The target was a NUDIX domain-containing protein from Chloroflexota.

Target sequence: MEIELLVRAVIEDKGRFLITHTKGADNVYLPGGHVEPGEGMVNALARELEEELGVDVLVGEYLGAVEHEWEAAGERSQEINHLFVVTSPELLATHPPESREDYIEFTWISPSEFEEQNLQPVPLRQLLSDLRSNSRRLWWASTMESRNG

Starting minibinder sequence: MATESDRRLRRRLRDALEFAEENGLSARELRRRFLRIMREFGMEGDSNLEQRLYRAVKRYKRRRR

In silico complex, binder last:
Amino acid sequence: MEIELLVRAVIEDKGRFLITHTKGADNVYLPGGHVEPGEGMVNALARELEEELGVDVLVGEYLGAVEHEWEAAGERSQEINHLFVVTSPELLATHPPESREDYIEFTWISPSEFEEQNLQPVPLRQLLSDLRSNSRRLWWASTMESRNG
Amino acid sequence: MATESDRRLRRRLRDALEFAEENGLSARELRRRFLRIMREFGMEGDSNLEQRLYRAVKRYKRRRR
């Protein structure tokens, strides 16, 4: 089983966050993607956003990590998401940016929409909701540490 | 637990990827084939499978250049 290494952008404007939706899916997730071999995480995130949105970005503060396991078609996957604040003068919540990849789309959503839009992984819902009011502690959450009993 | 249906689905998806590689299909064409297979198996809108397939399409596109 391979552990996937991903970088994710927290892009906030006017209390809304930019999220990605794969057309046809019933969830949303933060923009970003895989880190390639030999590639630094900051560069990987900037590259992914240029590929998906066609914009240059500033990758800023590191926020922390979210560990996640999930299953599709009877096969387990494991990933580690590293999260960064990202800004760009071209990404404003006045309108959704146009996607350069025709099978994904972007929208701006508020924290009150996270559950109904099915933002994944679930721990991000609280972490993002607390972004402005949080202490300076680095984020850590995991969907692999949950237990029944 | 993997069901027989899960194993069939994974095999069909793998075959679609191999077909795309052998015939030089675009990433868009591969995506369409994945979606048809998902629909055939009643998995349309399954978020985890959509995520896996989207990542597979991105890797395919990058390797193709």

All structures and binding effects described here were predicted by computation, and none was measured.

The first mutant carried arginine in place of Gln51 and alanine in place of Arg63, both in the binder's third helix, and its predicted binding was much weaker. Gln51 had rested against the target's Trp70, while Arg63 had no lasting partner. The mutant could not be placed reliably on the target, so the contacts did not show which replacement was responsible. The starting design remained the parent.

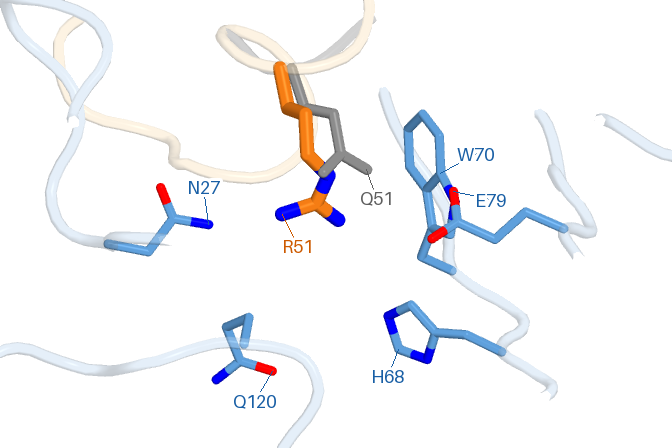
Arginine in place of binder Gln51, overlaid on the parent's pose near target Trp70 and Glu79, with the old side chain gray, the new one orange and target residues blue. Each close-up shows one of several predicted models, with close polar atoms joined by dashes; the text follows the consensus of the predictions, so the two can differ.

Tyrosine in place of Arg55, in the same helix, was predicted to diminish binding. The arginine had formed salt bridges with the target's Glu4 and Glu79 and touched Leu6 and His34, although it also lay near the like charge of target Arg8. No dependable bound arrangement emerged to show what tyrosine did in this setting, and it was set aside.

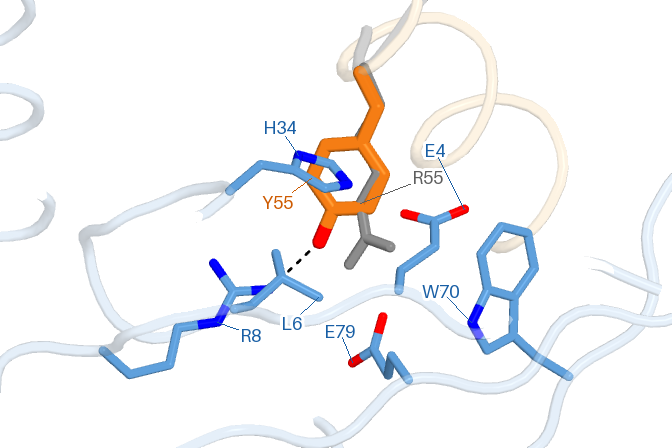
Tyrosine in place of binder Arg55, with target Glu4, Arg8 and Glu79.

With phenylalanine in place of Arg31, in the second helix, predicted binding stayed about the same. The ring kept the contact with target Tyr103 but could not reproduce arginine's hydrogen bond to the backbone of target Lys23. Nearby, the binder's Glu50 gained a hydrogen bond to the backbone of target Ala25, perhaps offsetting that loss. The parent was retained.

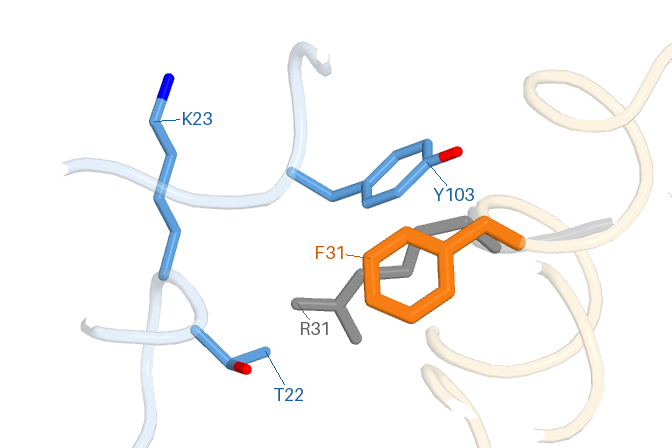
Phenylalanine in place of binder Arg31, beside target Lys23 and Tyr103.

Valine in place of Glu50, in the third helix, made the modelled interaction stronger. Glutamate had lain against the target's loop residues Gly24 and Ala25; valine touched both and reached Thr22 as well. A compact nonpolar group probably suited this patch because covering it no longer meant stripping water from a charge. This mutant became the parent.

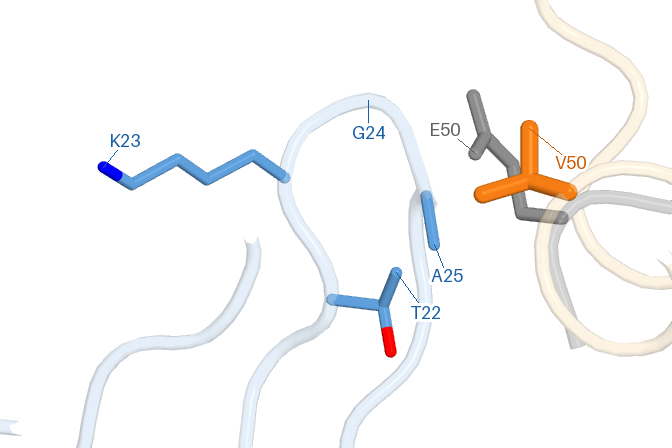
Valine in place of binder Glu50, with target Thr22, Gly24 and Ala25.

Histidine in place of Arg31 had little effect on predicted binding. The imidazole ring stayed against target Tyr103, but the hydrogen bond to the target's Lys23 backbone disappeared, and the binder's Val50 lost touch with target Ala25. Histidine found no additional partner and was not kept.

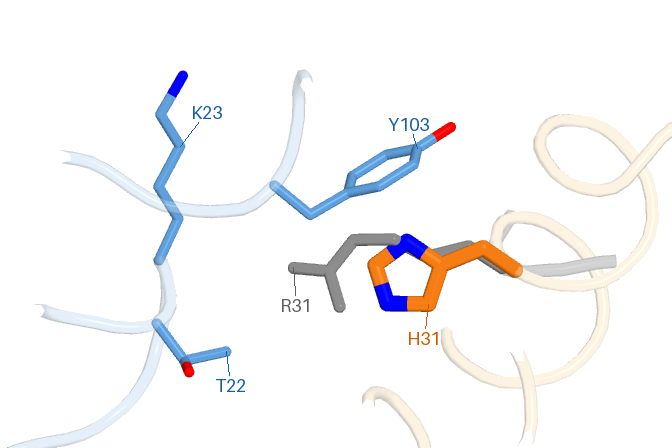
Histidine in place of binder Arg31, near target Lys23 and Tyr103.

Phenylalanine in place of Arg31, now tried alongside Val50, was predicted to stabilize the complex. The ring again gave up the backbone hydrogen bond, but this time it met target Thr22 as well as Tyr103. Salt bridges also appeared from binder Arg10 to target Glu75 and from binder Lys58 to target Glu101. Only Val50 distinguished this mutant from the earlier phenylalanine mutant, which suggested that the two nonpolar side chains cooperated around Thr22. Phe31 was carried forward.

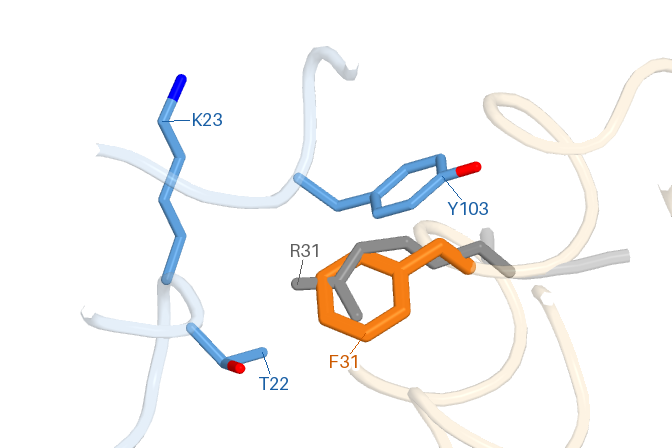
Phenylalanine in place of binder Arg31, with target Thr22, Lys23 and Tyr103.

The next mutant combined proline in place of Ala27, in the second helix, with methionine in place of Arg52, in the third, and the modelled interaction was essentially unchanged. Proline touched target Tyr103 as alanine had. Methionine preserved the packing against target Trp70 and Ala72 while surrendering arginine's salt bridge to Glu75 and its hydrogen bonds to Ser77 and the nearby backbone. Packing may therefore have been the main service of position 52. The parent stayed as it was.

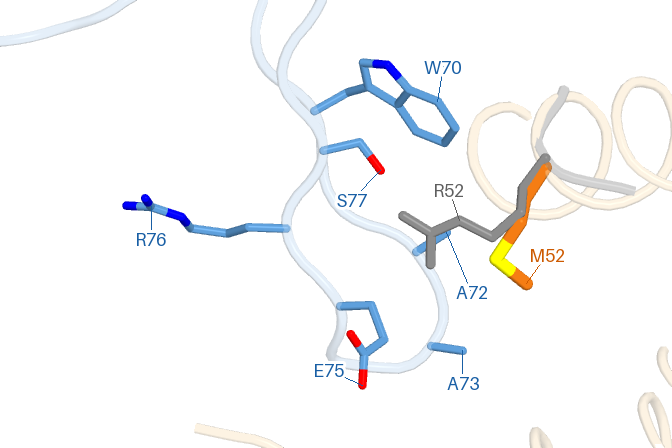
Methionine in place of binder Arg52, with target Trp70, Ala72 and Glu75.

Arginine in place of Gln51, on its own, left predicted binding about level and was not adopted. Either side chain could lie against target Trp70, although the binder's Ser47 lost a hydrogen bond to target Asp26. Arginine was thus tolerated here, but because the parent had changed, the first mutant's result could not simply be assigned to Ala63.

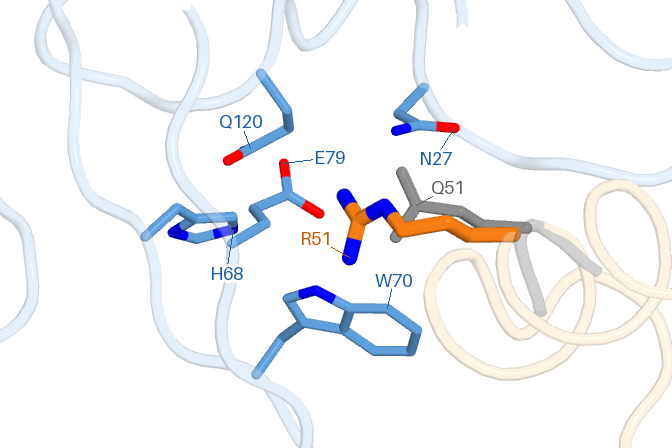
Arginine in place of binder Gln51, near target Asn27, Trp70 and Glu79.

Leucine in place of Ala2, isoleucine in place of Val50, aspartate in place of Lys58 and lysine in place of Arg65 were together predicted to destabilize the complex severely. At the binder's ends, Leu2 settled against target Gly74 and position 65 still had no regular partner, while Ile50 kept valine's contacts. Lys58, in the third helix, had paired with the target's Glu48, Glu51, Glu52 and Glu101, whereas aspartate brought a negative charge close to Glu48. This charge reversal was the likeliest cause, though it was not tested alone. All four replacements were discarded.

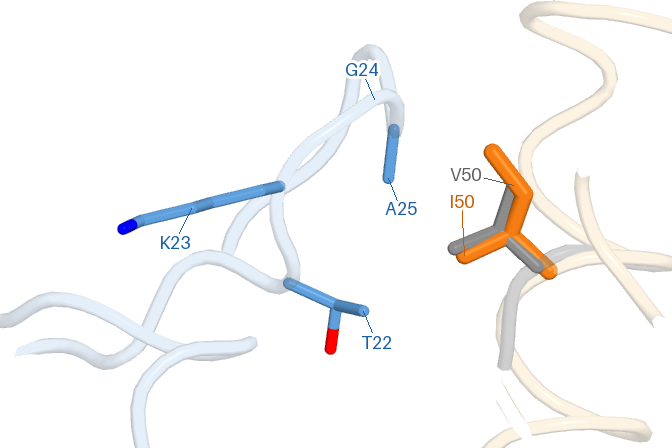
Isoleucine in place of binder Val50, with target Thr22, Gly24 and Ala25.

Predicted binding was weaker with leucine in place of Arg10, in the first helix. Leucine touched the target's Ala73 and Glu75, but could supply neither arginine's hydrogen bond to the Ala73 backbone nor its salt bridge with Glu75. These polar links appeared to matter in this parent, which kept its arginine.

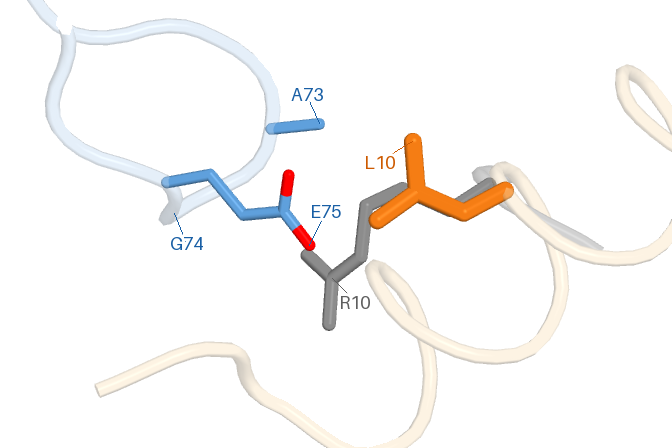
Leucine in place of binder Arg10, beside target Ala73 and Glu75.

Proline in place of Ala27, arginine in place of Gln51, methionine in place of Arg52 and tyrosine in place of Arg55 were jointly predicted to boost binding. Pro27 only grazed target Tyr103, while Arg51, Met52 and Tyr55 all gathered around target Trp70. Tyr55 gave up arginine's salt bridges but kept the contacts with target Leu6 and His34, and it formed hydrogen bonds with target Arg8 and Glu79. A hydroxyl can both donate and accept such bonds, which plausibly suited a site holding both charges.

None of these replacements had helped earlier, and tyrosine alone had been harmful in the starting design. Its usefulness seemed to depend on its surroundings, so the gain could be credited only to the set. All four passed into the new parent.

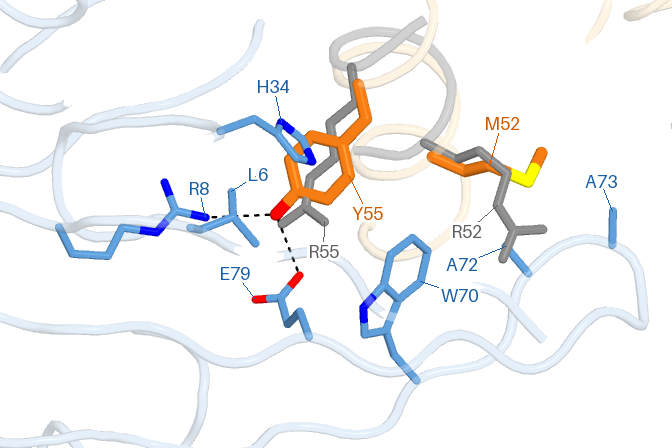
Tyrosine in place of binder Arg55 and methionine in place of Arg52, with target Arg8, Trp70 and Glu79.

Arginine in place of Pro27 made the modelled interaction far weaker. It made fuller contact with target Tyr103 than proline had, but the binder's Lys61 lost its salt bridge to target Glu101. Since alanine and proline were both tolerated, a long cationic side chain may have disturbed this corner, although the contacts hardly explained so large an effect. Proline stayed.

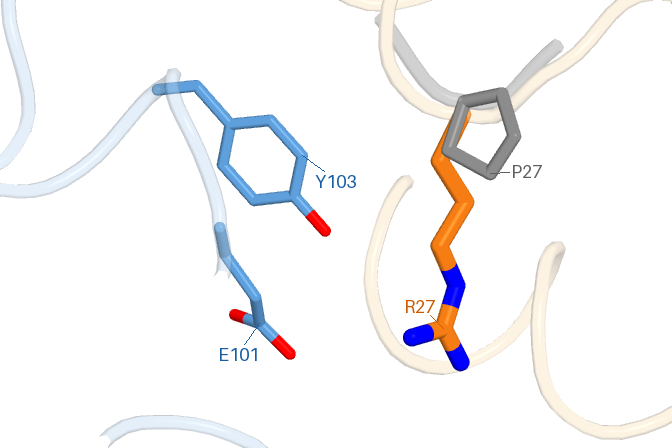
Arginine in place of binder Pro27, near target Glu101 and Tyr103.

Arginine in place of Ala2, in the binder's opening loop, made no appreciable difference to predicted binding. A glancing contact with target Gly74 became a hydrogen bond to its backbone, while binder Tyr54 lost one to target Glu52. A bond made from a potentially mobile chain end may have been worth little, and the replacement was dropped.

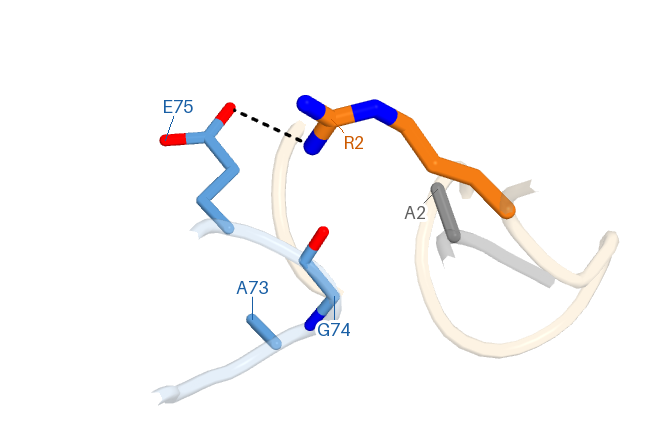
Arginine in place of binder Ala2, beside target Gly74.

A mutant with phenylalanine in place of Tyr55, isoleucine in place of both Arg59 and Lys61, and methionine in place of Arg65 was predicted to diminish binding sharply. Phenylalanine kept the ring's packing but had no hydroxyl for target Arg8 and Glu79. The other replacements removed salt bridges to the target's Glu4, Glu101 and Glu36, respectively. New bridges from binder Arg51 and Lys58 evidently did not compensate. The loss of polar partners along this largely acidic surface was a reasonable explanation, but no single replacement could be blamed, and none was kept.

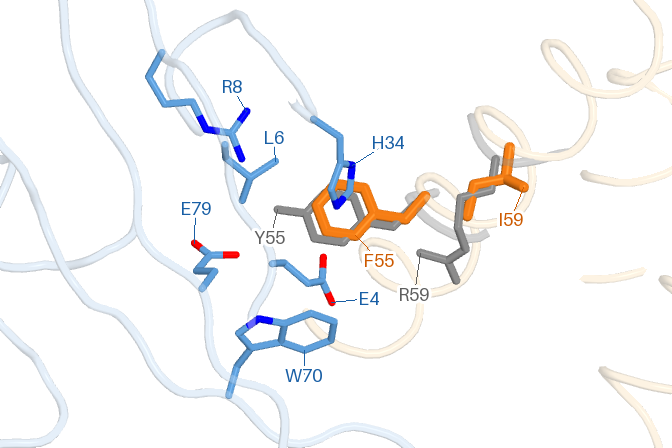
Phenylalanine in place of binder Tyr55 and isoleucine in place of Arg59, with target Glu4, Arg8 and Glu79.

With asparagine in place of Ser47, in the third helix, predicted binding was stronger. In the parent, serine had touched only target Asn27. The longer amide kept that contact and formed hydrogen bonds with target Asp26, including its backbone, while binder Val50 regained contact with target Gly24. The added reach probably seated the helix better against this loop, and the mutant became the parent.

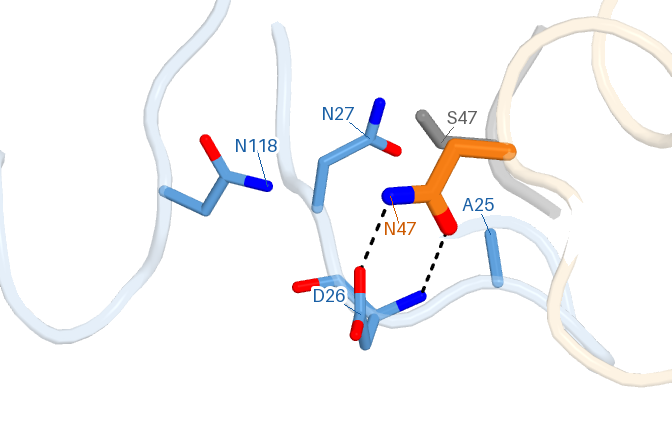
Asparagine in place of binder Ser47, beside target Asp26 and Asn27.

Tyrosine in place of Leu49 and glutamine in place of Arg51, both in the third helix, were predicted to destabilize the complex greatly. Leu49 had just brushed target Ala72, and Arg51 had lain on target Trp70. The mutant's position on the target was too uncertain to separate the effect of the bulky ring from that of losing arginine. The parent was left unchanged.

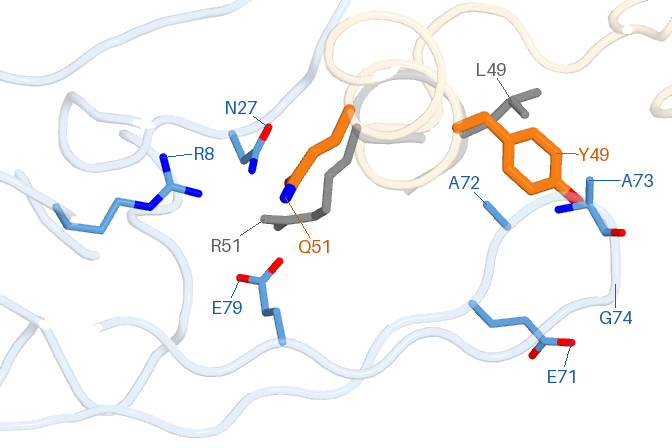
Glutamine in place of binder Arg51 and tyrosine in place of Leu49, with target Asn27, Ala72 and Glu79.

Leucine in place of Arg10, repeated in the current parent, left the modelled interaction about as strong as before. It again exchanged polar links to target Ala73 and Glu75 for simple packing. This time binder Leu49 settled onto target Ala72 and binder Arg62 paired with target Glu51, although Arg65 lost its bridge to target Glu36. Such adjustments may have absorbed the cost, but the replacement was not carried forward.

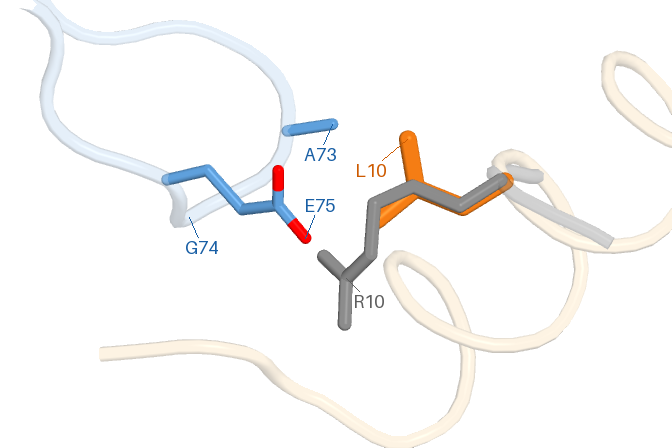
Leucine in place of binder Arg10, with target Ala73, Gly74 and Glu75.

Serine in place of Arg28, in the second helix, together with leucine in place of Tyr54, in the third, was predicted to boost binding. Serine formed a hydrogen bond with target Asp102, and the binder's Arg32 took over the salt bridge that Arg28 had made there. Leucine kept tyrosine's packing against target Thr22 and Tyr103 but lost its contact with Ile104 and its hydrogen bond to Glu52. The smaller side chains may have fitted more easily around the loop bearing Asp102 and Tyr103, though their contributions were not separated. Both were kept.

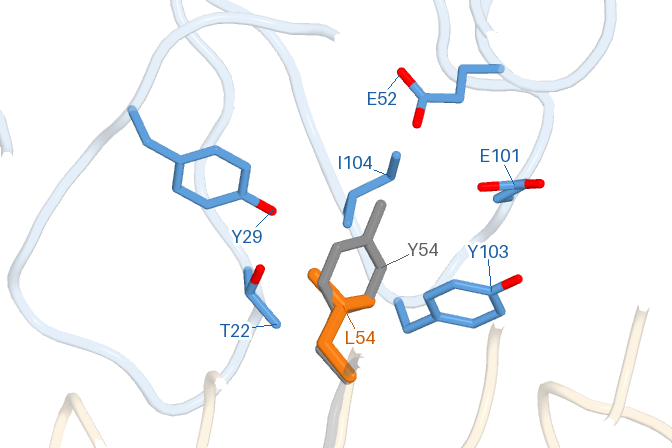
Leucine in place of binder Tyr54, with target Thr22, Tyr103 and Ile104.

This last mutant was the best design overall, with predicted binding far stronger than at the start and a confidently modelled interface.

Final sequence: MATESDRRLRRRLRDALEFAEENGLSPSELFRRFLRIMREFGMEGDNNLVRMLLYAVKRYKRRRR

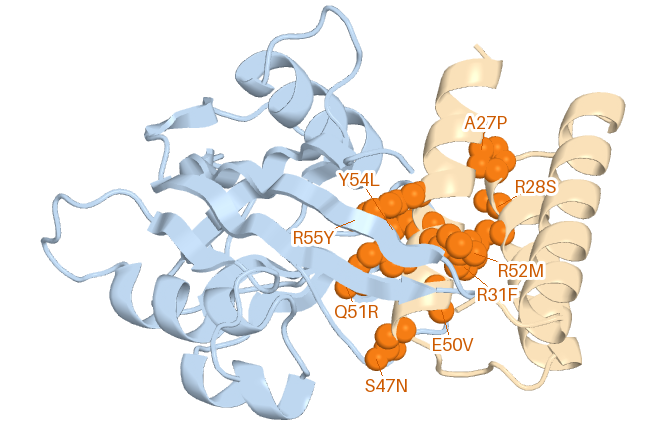
The whole final complex, with the target pale blue, the binder pale orange and the side chains that differ from the start as orange spheres.

The predictions favored a binder whose third helix carried most of the interface, with nonpolar packing flanked by matched polar groups. The target's Thr22 and Tyr103 were best covered by hydrophobic side chains at binder positions 31, 50 and 54, with phenylalanine at 31 helping only once valine occupied 50. Target Trp70 favored the binder's Arg51, Met52 and Tyr55 as a group, with the tyrosine hydroxyl linking target Arg8 and Glu79.

Around these patches, the models favored asparagine at binder position 47 for target Asp26, and positive charges facing the target's other acidic residues: Lys58 and Lys61 toward the glutamate cluster, Arg32 with Ser28 toward Asp102 and, less strictly, Arg10 toward Glu75. They disfavored arginine at position 27, as well as combinations that put an acid at 58, stripped polar groups from position 55 and the binder's C-terminal end, or joined tyrosine at 49 with glutamine at 51. Each preference was best read in context, since the same replacement could have a different predicted effect once other binder residues had changed.